# Designing a nanobody against an archaeal TrmB-domain protein

The problem at this site is to cover exposed leucines and valines while accommodating the charged side chains and backbone polar groups that lie among them. The surface, made of helices and short loops, belongs to a TrmB N-terminal domain-containing protein from Archaeoglobus, and the binder is a 121-residue nanobody. All structures and effects on binding described here are computed, and none has been measured.

Target sequence: MRSLKEMVSTLNCGNLLECVLGLTPADVMVYEALLRGKERVDEISECVGRGESAVYKSLQRLLLAGMAYRVKMPLDGGGYYFIYKPAPREKVVEEVEKVLTALVERVRKALEEFTDDSGTRMSGVWNLQ

Starting nanobody: EVQLVESGGGTVQPGGSLRLSCEVSGTDFSIIFMGWDRQAPGKQRELVATIFSFGVIEYADSVKGRFAISRDKDKNTVYLEMNNLKPEDTAVYYCDVLTLDRGTLSTSHSWGQGTQVTVSS

The predicted pose of the binder on its target:
Amino acid sequence: MRSLKEMVSTLNCGNLLECVLGLTPADVMVYEALLRGKERVDEISECVGRGESAVYKSLQRLLLAGMAYRVKMPLDGGGYYFIYKPAPREKVVEEVEKVLTALVERVRKALEEFTDDSGTRMSGVWNLQ
Amino acid sequence: EVQLVESGGGTVQPGGSLRLSCEVSGTDFSIIFMGWDRQAPGKQRELVATIFSFGVIEYADSVKGRFAISRDKDKNTVYLEMNNLKPEDTAVYYCDVLTLDRGTLSTSHSWGQGTQVTVSS
């Protein structure tokens, strides 16, 4: 049985955002463009070399992950448009740490249940169901 | 980029104690875990102890109750208190750390150069 250290250290990815938060490399590129000050979908699209539809999808994933937020901007003559802002890197690090903590705690609890079930009293929880 | 500075190894008699330390330094990083592996001559490297930034600690079964890992919360230094040392604990002890680079948002697993611990019978 692998240790928690082995499990965490053997994640085969170069970026924890991708492995832990389920983001693609393209999503991370969009986040980096926001950090450089790009705010509109067209600006981001030009910066990262991807189509506006793909950038929009990346922005939606970043919004859901808490790595970006949007701001409503008024137009002359009525109406509005959105710009996008990045979450600060420090908040992103905090979110990654929270997700890792939750994952490790779930694995630890599962390992404890497996050990108790195999060594003390039989229950139906980990049968071949 | 992080740098690891290890210290505290040496030679002791069975039943003795040693304290290893490892200081991690660098620019704009955070720590996911810090810990120690060891490798005895002719054997594979094995986990000794790990401490995660969120407080979880793991020990190898062979050292439980004898070794204690701790971290200075004000600096990036990990300590391994080794008590009741046995000849079987003789090995090179490697500090290692998993860090998140805040600039690139990527992870890096770094290893120290190793510290010899010898328990002479």
């Amino acid at each position: 049985m692998r240790s928690l250290k082995e499990m965490v250290s053997t994640l085969n990815c170069g970026n924890l955002l991708e492995c832990v938060l389920g983001l693609t490399p393209a999503d991370v590129m969009v986040y980096e463009a926001l950090l450089r000050g790009k705010e509109r979908v067209d600006e981001i699209s030009e910066c990262v070399g991807r189509g506006e539809s793909a950038v929009y999808k990346s922005l939606q994933r970043l919004l859901l992950a808490g790595m970006a937020y949007r701001v409503k901007m008024p137009l002359d003559g009525g109406g509005y448009y959105f710009i996008y802002k990045p979450a600060p890197r420090e908040k992103v690090v905090e979110e990654v740490e929270k997700v890792l903590t939750a994952l490790v705690e779930r694995v630890r609890k599962a390992l404890e249940e497996f050990t108790d079930d195999s060594g003390t009293r039989m229950s139906g929880v980990w049968n071949l169901q | 980029e992080v740098q690891l500075v290890e210290s505290g190894g040496g030679t002791v008699q069975p039943g003795g104690s040693l304290r290893l330390s490892c200081e991690v330094s660098g620019t704009d990083f955070s720590i996911i875990f810090m810990g120690w592996d060891r490798q005895a001559p002719g054997k594979q490297r094995e986990l000794v102890a790990t401490i995660f930034s969120f407080g979880v600690i793991e020990y190898a079964d062979s050292v439980k109750g004898r070794f204690a890992i701790s971290r200075d919360k004000d600096k990036n230094t990990v300590y391994l208190e080794m008590n009741n040392l046995k000849p079987e604990d003789t090995a090179v002890y490697y500090c290692d750390v998993l860090t998140l680079d805040r600039g690139t948002l990527s992870t890096s697993h770094s290893w120290g150069q190793g510290t010899q611990v010898t328990v002479s019978s």

Numbering runs sequentially along each chain and follows no antibody scheme. In the starting model, binder Asp37 and Asp96 form salt bridges with target Lys5, binder Phe33 and Phe52 cover target Val8, and CDR3 reaches across target Leu16, Leu17 and Val93. Mutations are always in the binder, and each design is compared with the incumbent, the best design so far.

## Around target Val8 and Val93

My guess from the prediction is that F52S with R102T weakens binding. In the incumbent, Phe52 lies against target Leu4 and Val8, while Arg102 rests on target Val93 and hydrogen-bonds through its backbone to target Arg89. The variant has no reliable pose. Both replacements are smaller and probably leave nonpolar surface uncovered, so the starting design stays.

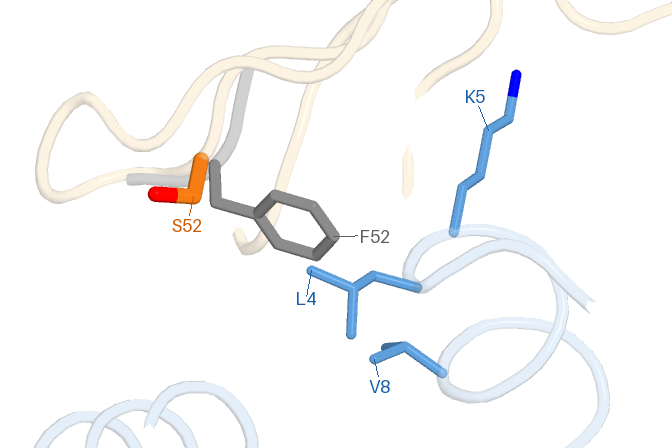
F52S, laid onto the earlier pose, with the old side chain in gray, the new one in orange and target Leu4, Lys5 and Val8 in blue. Dashes in these pictures mark polar contacts in a single prediction; a bond that most other predictions lack is treated as absent in the text.

What F33V with E58L produces is weaker predicted binding. Phe33 normally covers target Lys5 and Val8, and Glu58 hydrogen-bonds to the backbone of target Leu4 and Lys5. The model cannot place this variant with confidence. Valine has less reach than phenylalanine and a leucine side chain cannot accept hydrogen bonds, so either mutation could be responsible.

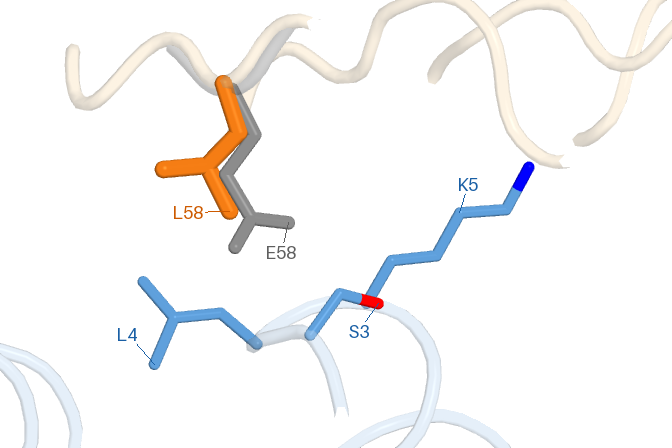
E58L, laid onto the earlier pose, beside target Ser3, Leu4 and Lys5.

Against the incumbent, L98F with L100Q likely loses on predicted binding. Leu98 only grazes target Val8, whereas binder Leu100 sits on target Leu16 and Val93. No dependable complex emerges. A polar amide seems a poor match for that greasy patch, though the added ring at position 98 may also crowd the interface.

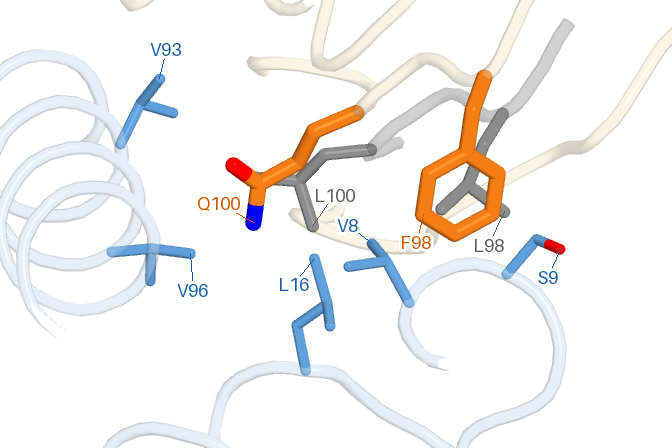
L100Q and L98F near target Val8, Leu16, Val93 and Val96.

## CDR3 and the edges of the site

I expect L105F to leave binding about unchanged, going by the model. Leu105 touches target Leu17 and Tyr31, and its backbone bonds to target Asn15. Phe105 keeps those side-chain contacts, adds target Arg89 and Val92, and bonds instead to the backbone of target Leu16. The ring fits, but its wider contact brings no clear benefit and the incumbent stays.

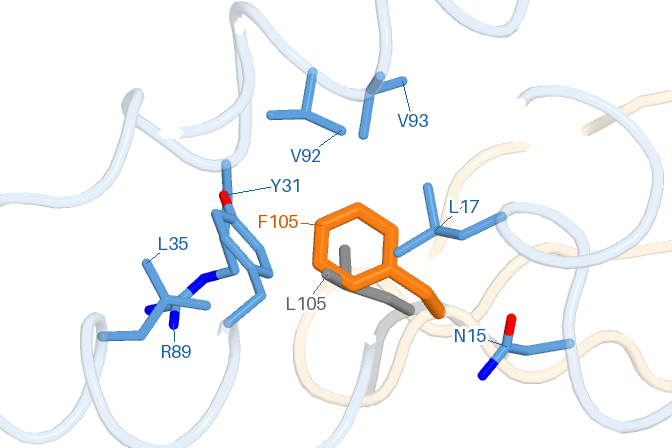
L105F among target Asn15, Leu17, Tyr31, Arg89 and Val92.

The pair V56P and D96E gives weaker modelled binding. Val56 brushes target Leu4, Val104 and Glu105, and Asp96 pairs with target Lys5. The variant's placement is uncertain. Glutamate keeps the charge but may push it out of position, while proline could distort the CDR2 backbone.

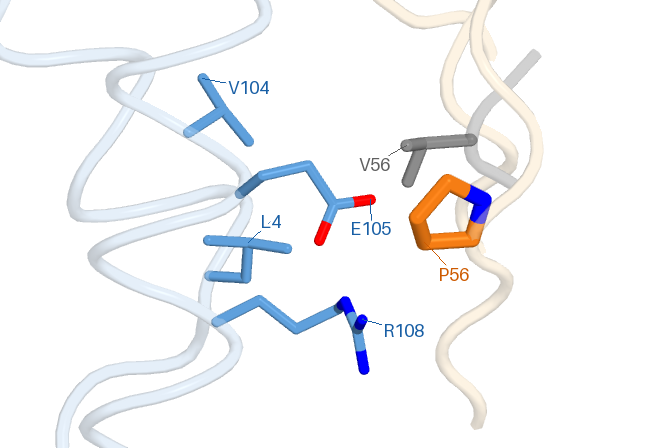
V56P near target Leu4, Val104, Glu105 and Arg108.

I31G with S106T is predicted to lose to the incumbent. Ile31 makes only glancing contact with target Glu97, as does Ser106 with target Gly14 and Asn15. Such light contacts do not explain why the model no longer settles on a pose, although glycine might loosen CDR1.

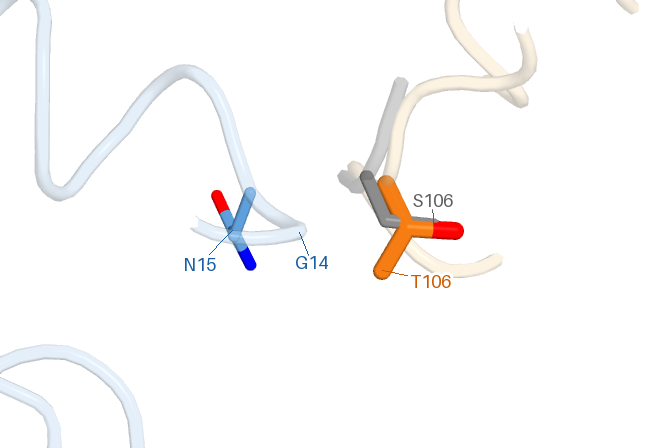
S106T beside target Gly14 and Asn15.

My reading of the prediction is that S106T with T107Y weakens binding. In the incumbent, Thr107 lies against target Leu16, with Ser106 next to the same target loop. The variant yields no trustworthy arrangement. Tyrosine may be too large here, but S106T has now appeared in two losing designs and could contribute as well.

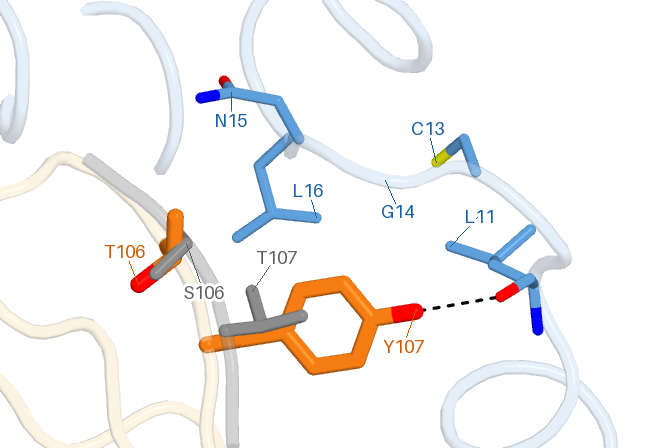
T107Y and S106T along target Leu11, Cys13, Gly14, Asn15 and Leu16.

## The CDR1 rim and the surroundings of target Lys5

S30W on its own produces weaker computed binding. Ser30 sits just within reach of target Val93 and Glu97, and with tryptophan there the pose becomes unreliable. The loss belongs to this one mutation, and I infer that a large indole is hard to accommodate at this partly charged rim.

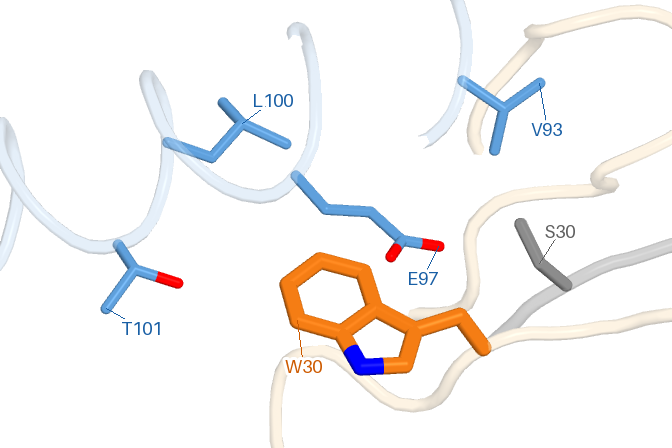
S30W near target Val93, Glu97, Leu100 and Thr101.

Compared with the incumbent, V56A with E58I likely loses in the model. Alanine trims the already slight contact of Val56, and isoleucine removes the carboxylate that Glu58 offers to the backbone of target Leu4 and Lys5. No convincing complex forms. Both nonpolar replacements of Glu58 have fared badly, which suggests its hydrogen bonds matter, though neither is tested alone.

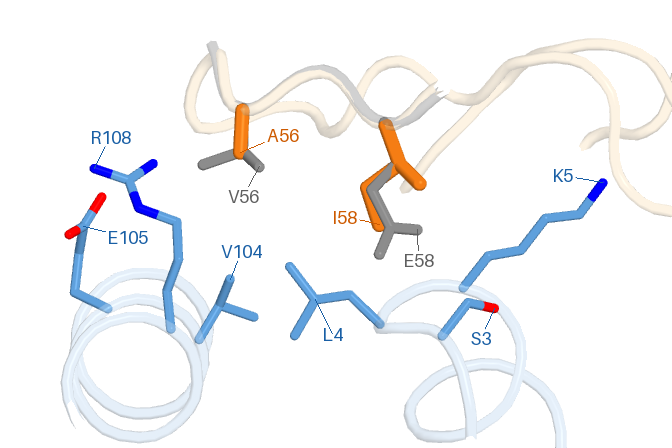
E58I and V56A, laid onto the earlier pose, near target Ser3, Leu4, Lys5, Val104 and Arg108.

I expect weaker binding from T50R with R102H, on the computed evidence. Thr50 lies against target Lys5, and Arg102 against target Val93. The variant cannot be positioned with any certainty. Arginine at position 50 would bring bulk and positive charge next to the lysine, a plausible cause that this pair cannot separate from the histidine's effect.

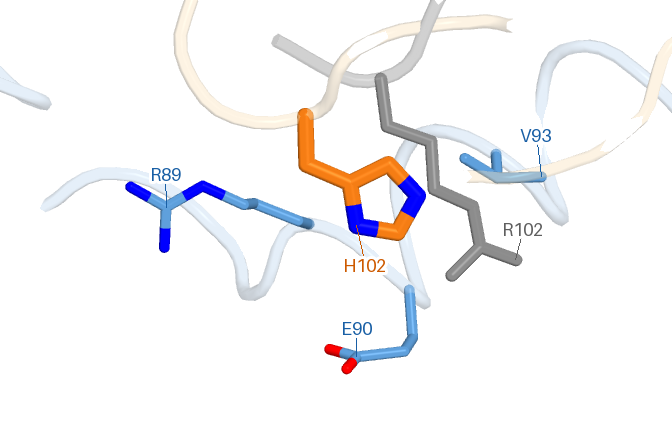
R102H beside target Arg89, Glu90 and Val93.

What D96E with L100K yields is again weaker predicted binding. It lengthens the acid that meets target Lys5 and puts a charge where leucine covers target Leu16 and Val93. The binding mode is left unresolved. Each mutation echoes an earlier loss, and the starting design remains the incumbent.

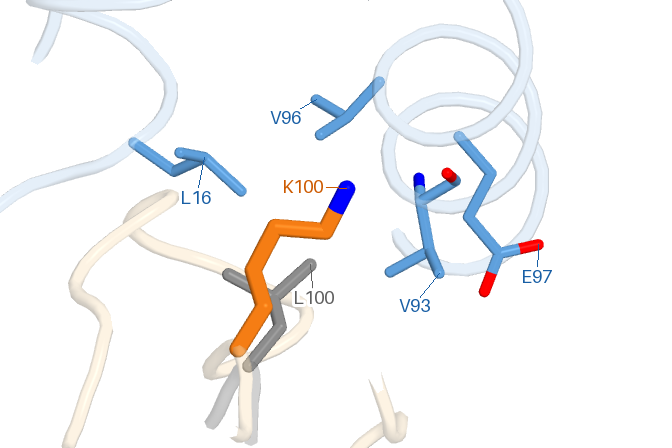
L100K, laid onto the earlier pose, near target Leu16, Val93, Val96 and Glu97.

## The CDR3 tip and the CDR2 flank

Against the incumbent, R102H with L105F likely wins on predicted binding. His102 keeps arginine's contact with target Val93 and the backbone bond to target Arg89. Phe105 sits much as it did alone and also reaches target Val93, which binder Leu100 leaves. Binder Ser30 gains a hydrogen bond to target Glu97, and Ser106 gains one to the backbone of target Gly14.

Since L105F alone ties, histidine makes the difference, at least alongside Phe105. Its unchanged contacts do not say why, but the result points to T50R as the likelier problem in the earlier pair. Both mutations carry forward.

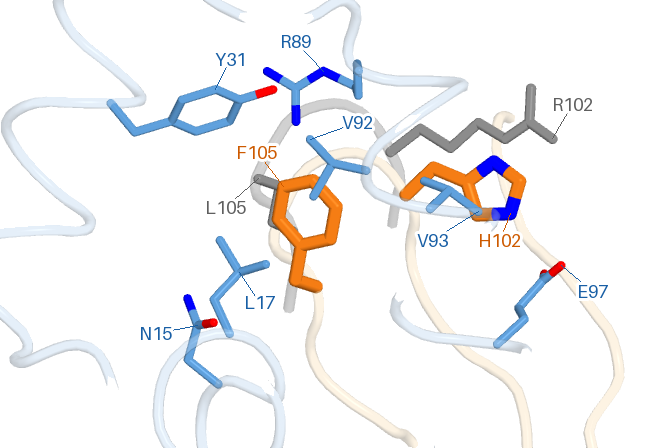
L105F and R102H among target Asn15, Leu17, Tyr31, Arg89, Val92 and Val93.

My guess, following the model, is that V56F strengthens binding. In the current incumbent, Val56 rests on target Arg108. Phenylalanine keeps that contact and extends to target Leu4 and to Gly124, Val125 and Trp126 near the target's C-terminus. Binder Leu47 picks up target Glu6 and Met122, while Ser106 loses its new hydrogen bond. The ring probably covers surface that valine cannot reach, and it joins the incumbent.

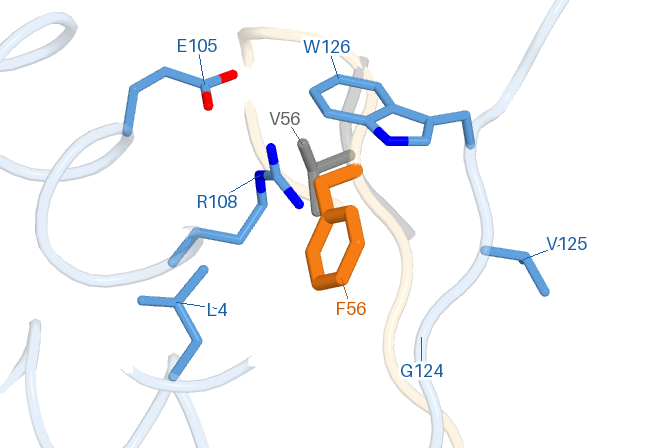
V56F among target Leu4, Arg108, Gly124, Val125 and Trp126.

L100M with G103E produces tighter modelled binding. Met100 keeps leucine's contact with target Leu16 and adds target Val96, as might suit a longer, flexible nonpolar chain. Glu103 only skims target Arg89 and loses the backbone bond that glycine made, so no salt bridge explains the gain. Binder Phe105 shifts from target Arg89 to Val96, and binder Lys64 bonds to target Ser123. The pair is kept, with the credit undivided.

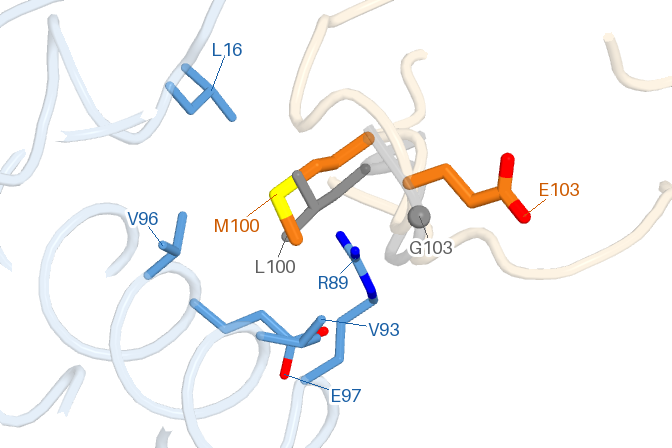
L100M and G103E near target Leu16, Arg89, Val93 and Val96.

F54M with T104H is predicted to beat the incumbent. Met54 retains phenylalanine's contacts with target Thr101 and Val104 but gives up target Trp126. His104, like the threonine before it, hardly meets target Gly14 and Asn15, while binder Ser30 settles closer against target Glu97. These small shifts do not account for the improvement. Both mutations carry forward.

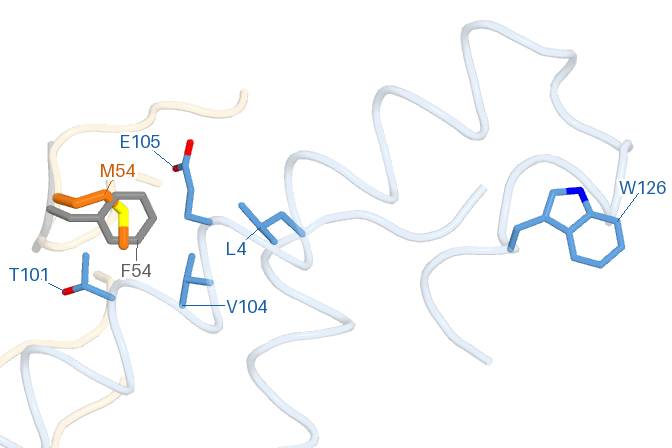
F54M near target Leu4, Thr101, Val104, Glu105 and Trp126.

## The central packing and target Glu97

From the prediction, I expect F52L with L98I to weaken binding greatly. Phe52 by now spans target Leu4, Lys5, Val8 and Val104, and Leu98 sits on target Val8. The variant has no credible pose even though both replacements are hydrophobic. Shape probably matters here, whether the flat ring or the branching of the leucine, and the incumbent stands.

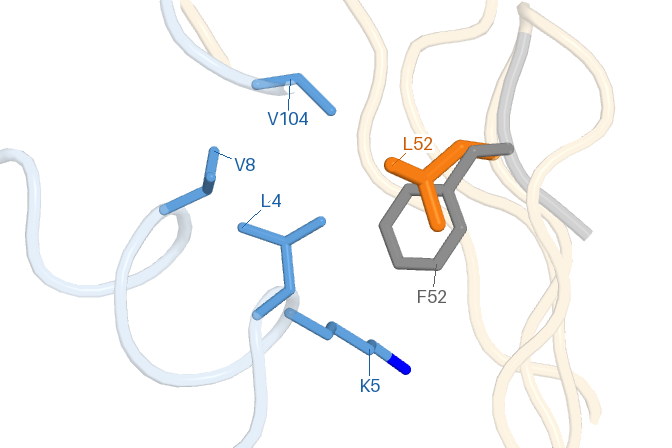
F52L among target Leu4, Lys5, Val8 and Val104.

What S30H with M100V produces is far weaker predicted binding. His30 preserves serine's hydrogen bond to target Glu97 and adds contact with target Val93. Val100 still touches target Leu16 but trades target Val96 for Val93. Elsewhere, binder Phe105 leaves target Val96, Ile32 leaves target Leu100, and Thr107 loses its bond to the backbone of target Leu11. New contacts, including binder Ser53 with target Glu97, apparently do not compensate, and the pair is dropped.

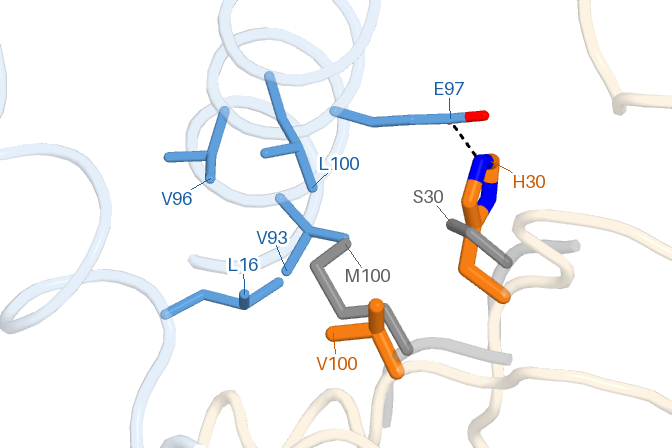
M100V and S30H near target Leu16, Val93, Val96, Glu97 and Leu100.

Against the incumbent, S30N with D96W likely loses heavily on computed binding. Ser30 bonds to target Glu97 and Asp96 pairs with target Lys5, but neither site can be read from the variant's uncertain pose. Asparagine could in principle still donate a hydrogen bond, whereas tryptophan removes the charge and adds bulk. I suspect D96W more, though the two are not separated.

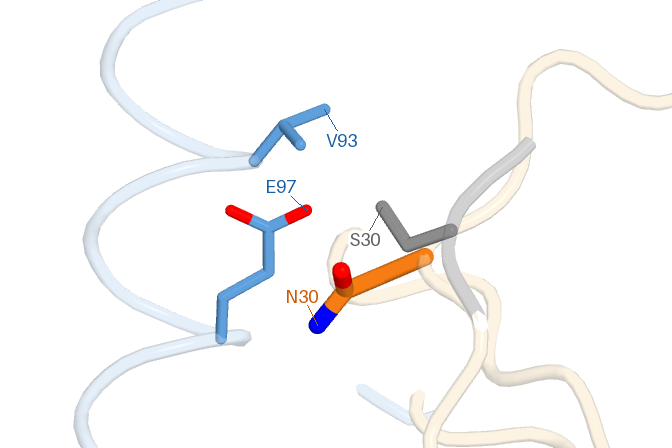
S30N, laid onto the earlier pose, beside target Val93 and Glu97.

## The assembled interface

The best design carries F54M, V56F, L100M, R102H, G103E, T104H and L105F. Its predicted binding is far better than that of the start, although the modelled interface is only moderately confident. In this model, Glu103 regains the backbone bond to target Arg89, and Phe56 keeps target Leu4 and Arg108 but no longer packs against the C-terminal residues.

Final sequence: EVQLVESGGGTVQPGGSLRLSCEVSGTDFSIIFMGWDRQAPGKQRELVATIFSMGFIEYADSVKGRFAISRDKDKNTVYLEMNNLKPEDTAVYYCDVLTMDHEHFSTSHSWGQGTQVTVSS

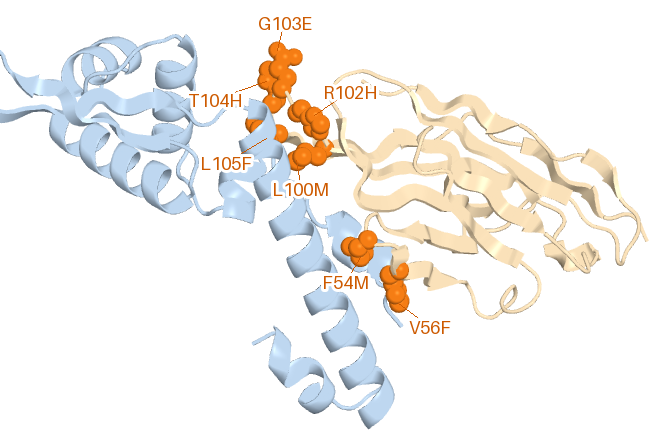
The whole final complex, with the target in pale blue, the binder in pale orange and side chains that differ from the start as orange spheres.

## What this target wants

Around target Lys5, the predictions favor short acids at binder positions 37 and 96, a small neighbour at 50, and Glu58 to bond with the nearby target backbone. They favor aromatic rings at 33 and 52 over target Val8, with leucine at 98. Phenylalanine at 56, against target Leu4 and Arg108, is the only mutation predicted to help on its own, and methionine serves at 54.

Across target Leu16, Leu17, Val92, Val93 and Val96, the favored combination is a long nonpolar chain at binder position 100, histidine at 102 and phenylalanine at 105. At the rim, a small serine at 30 suits target Glu97.

The predictions argue against tryptophan at 30. Less firmly, because the evidence comes from paired mutations, they also disfavor smaller residues at 33 and 52, nonpolar ones at 58, polar or short ones at 100, and added bulk or positive charge beside target Lys5.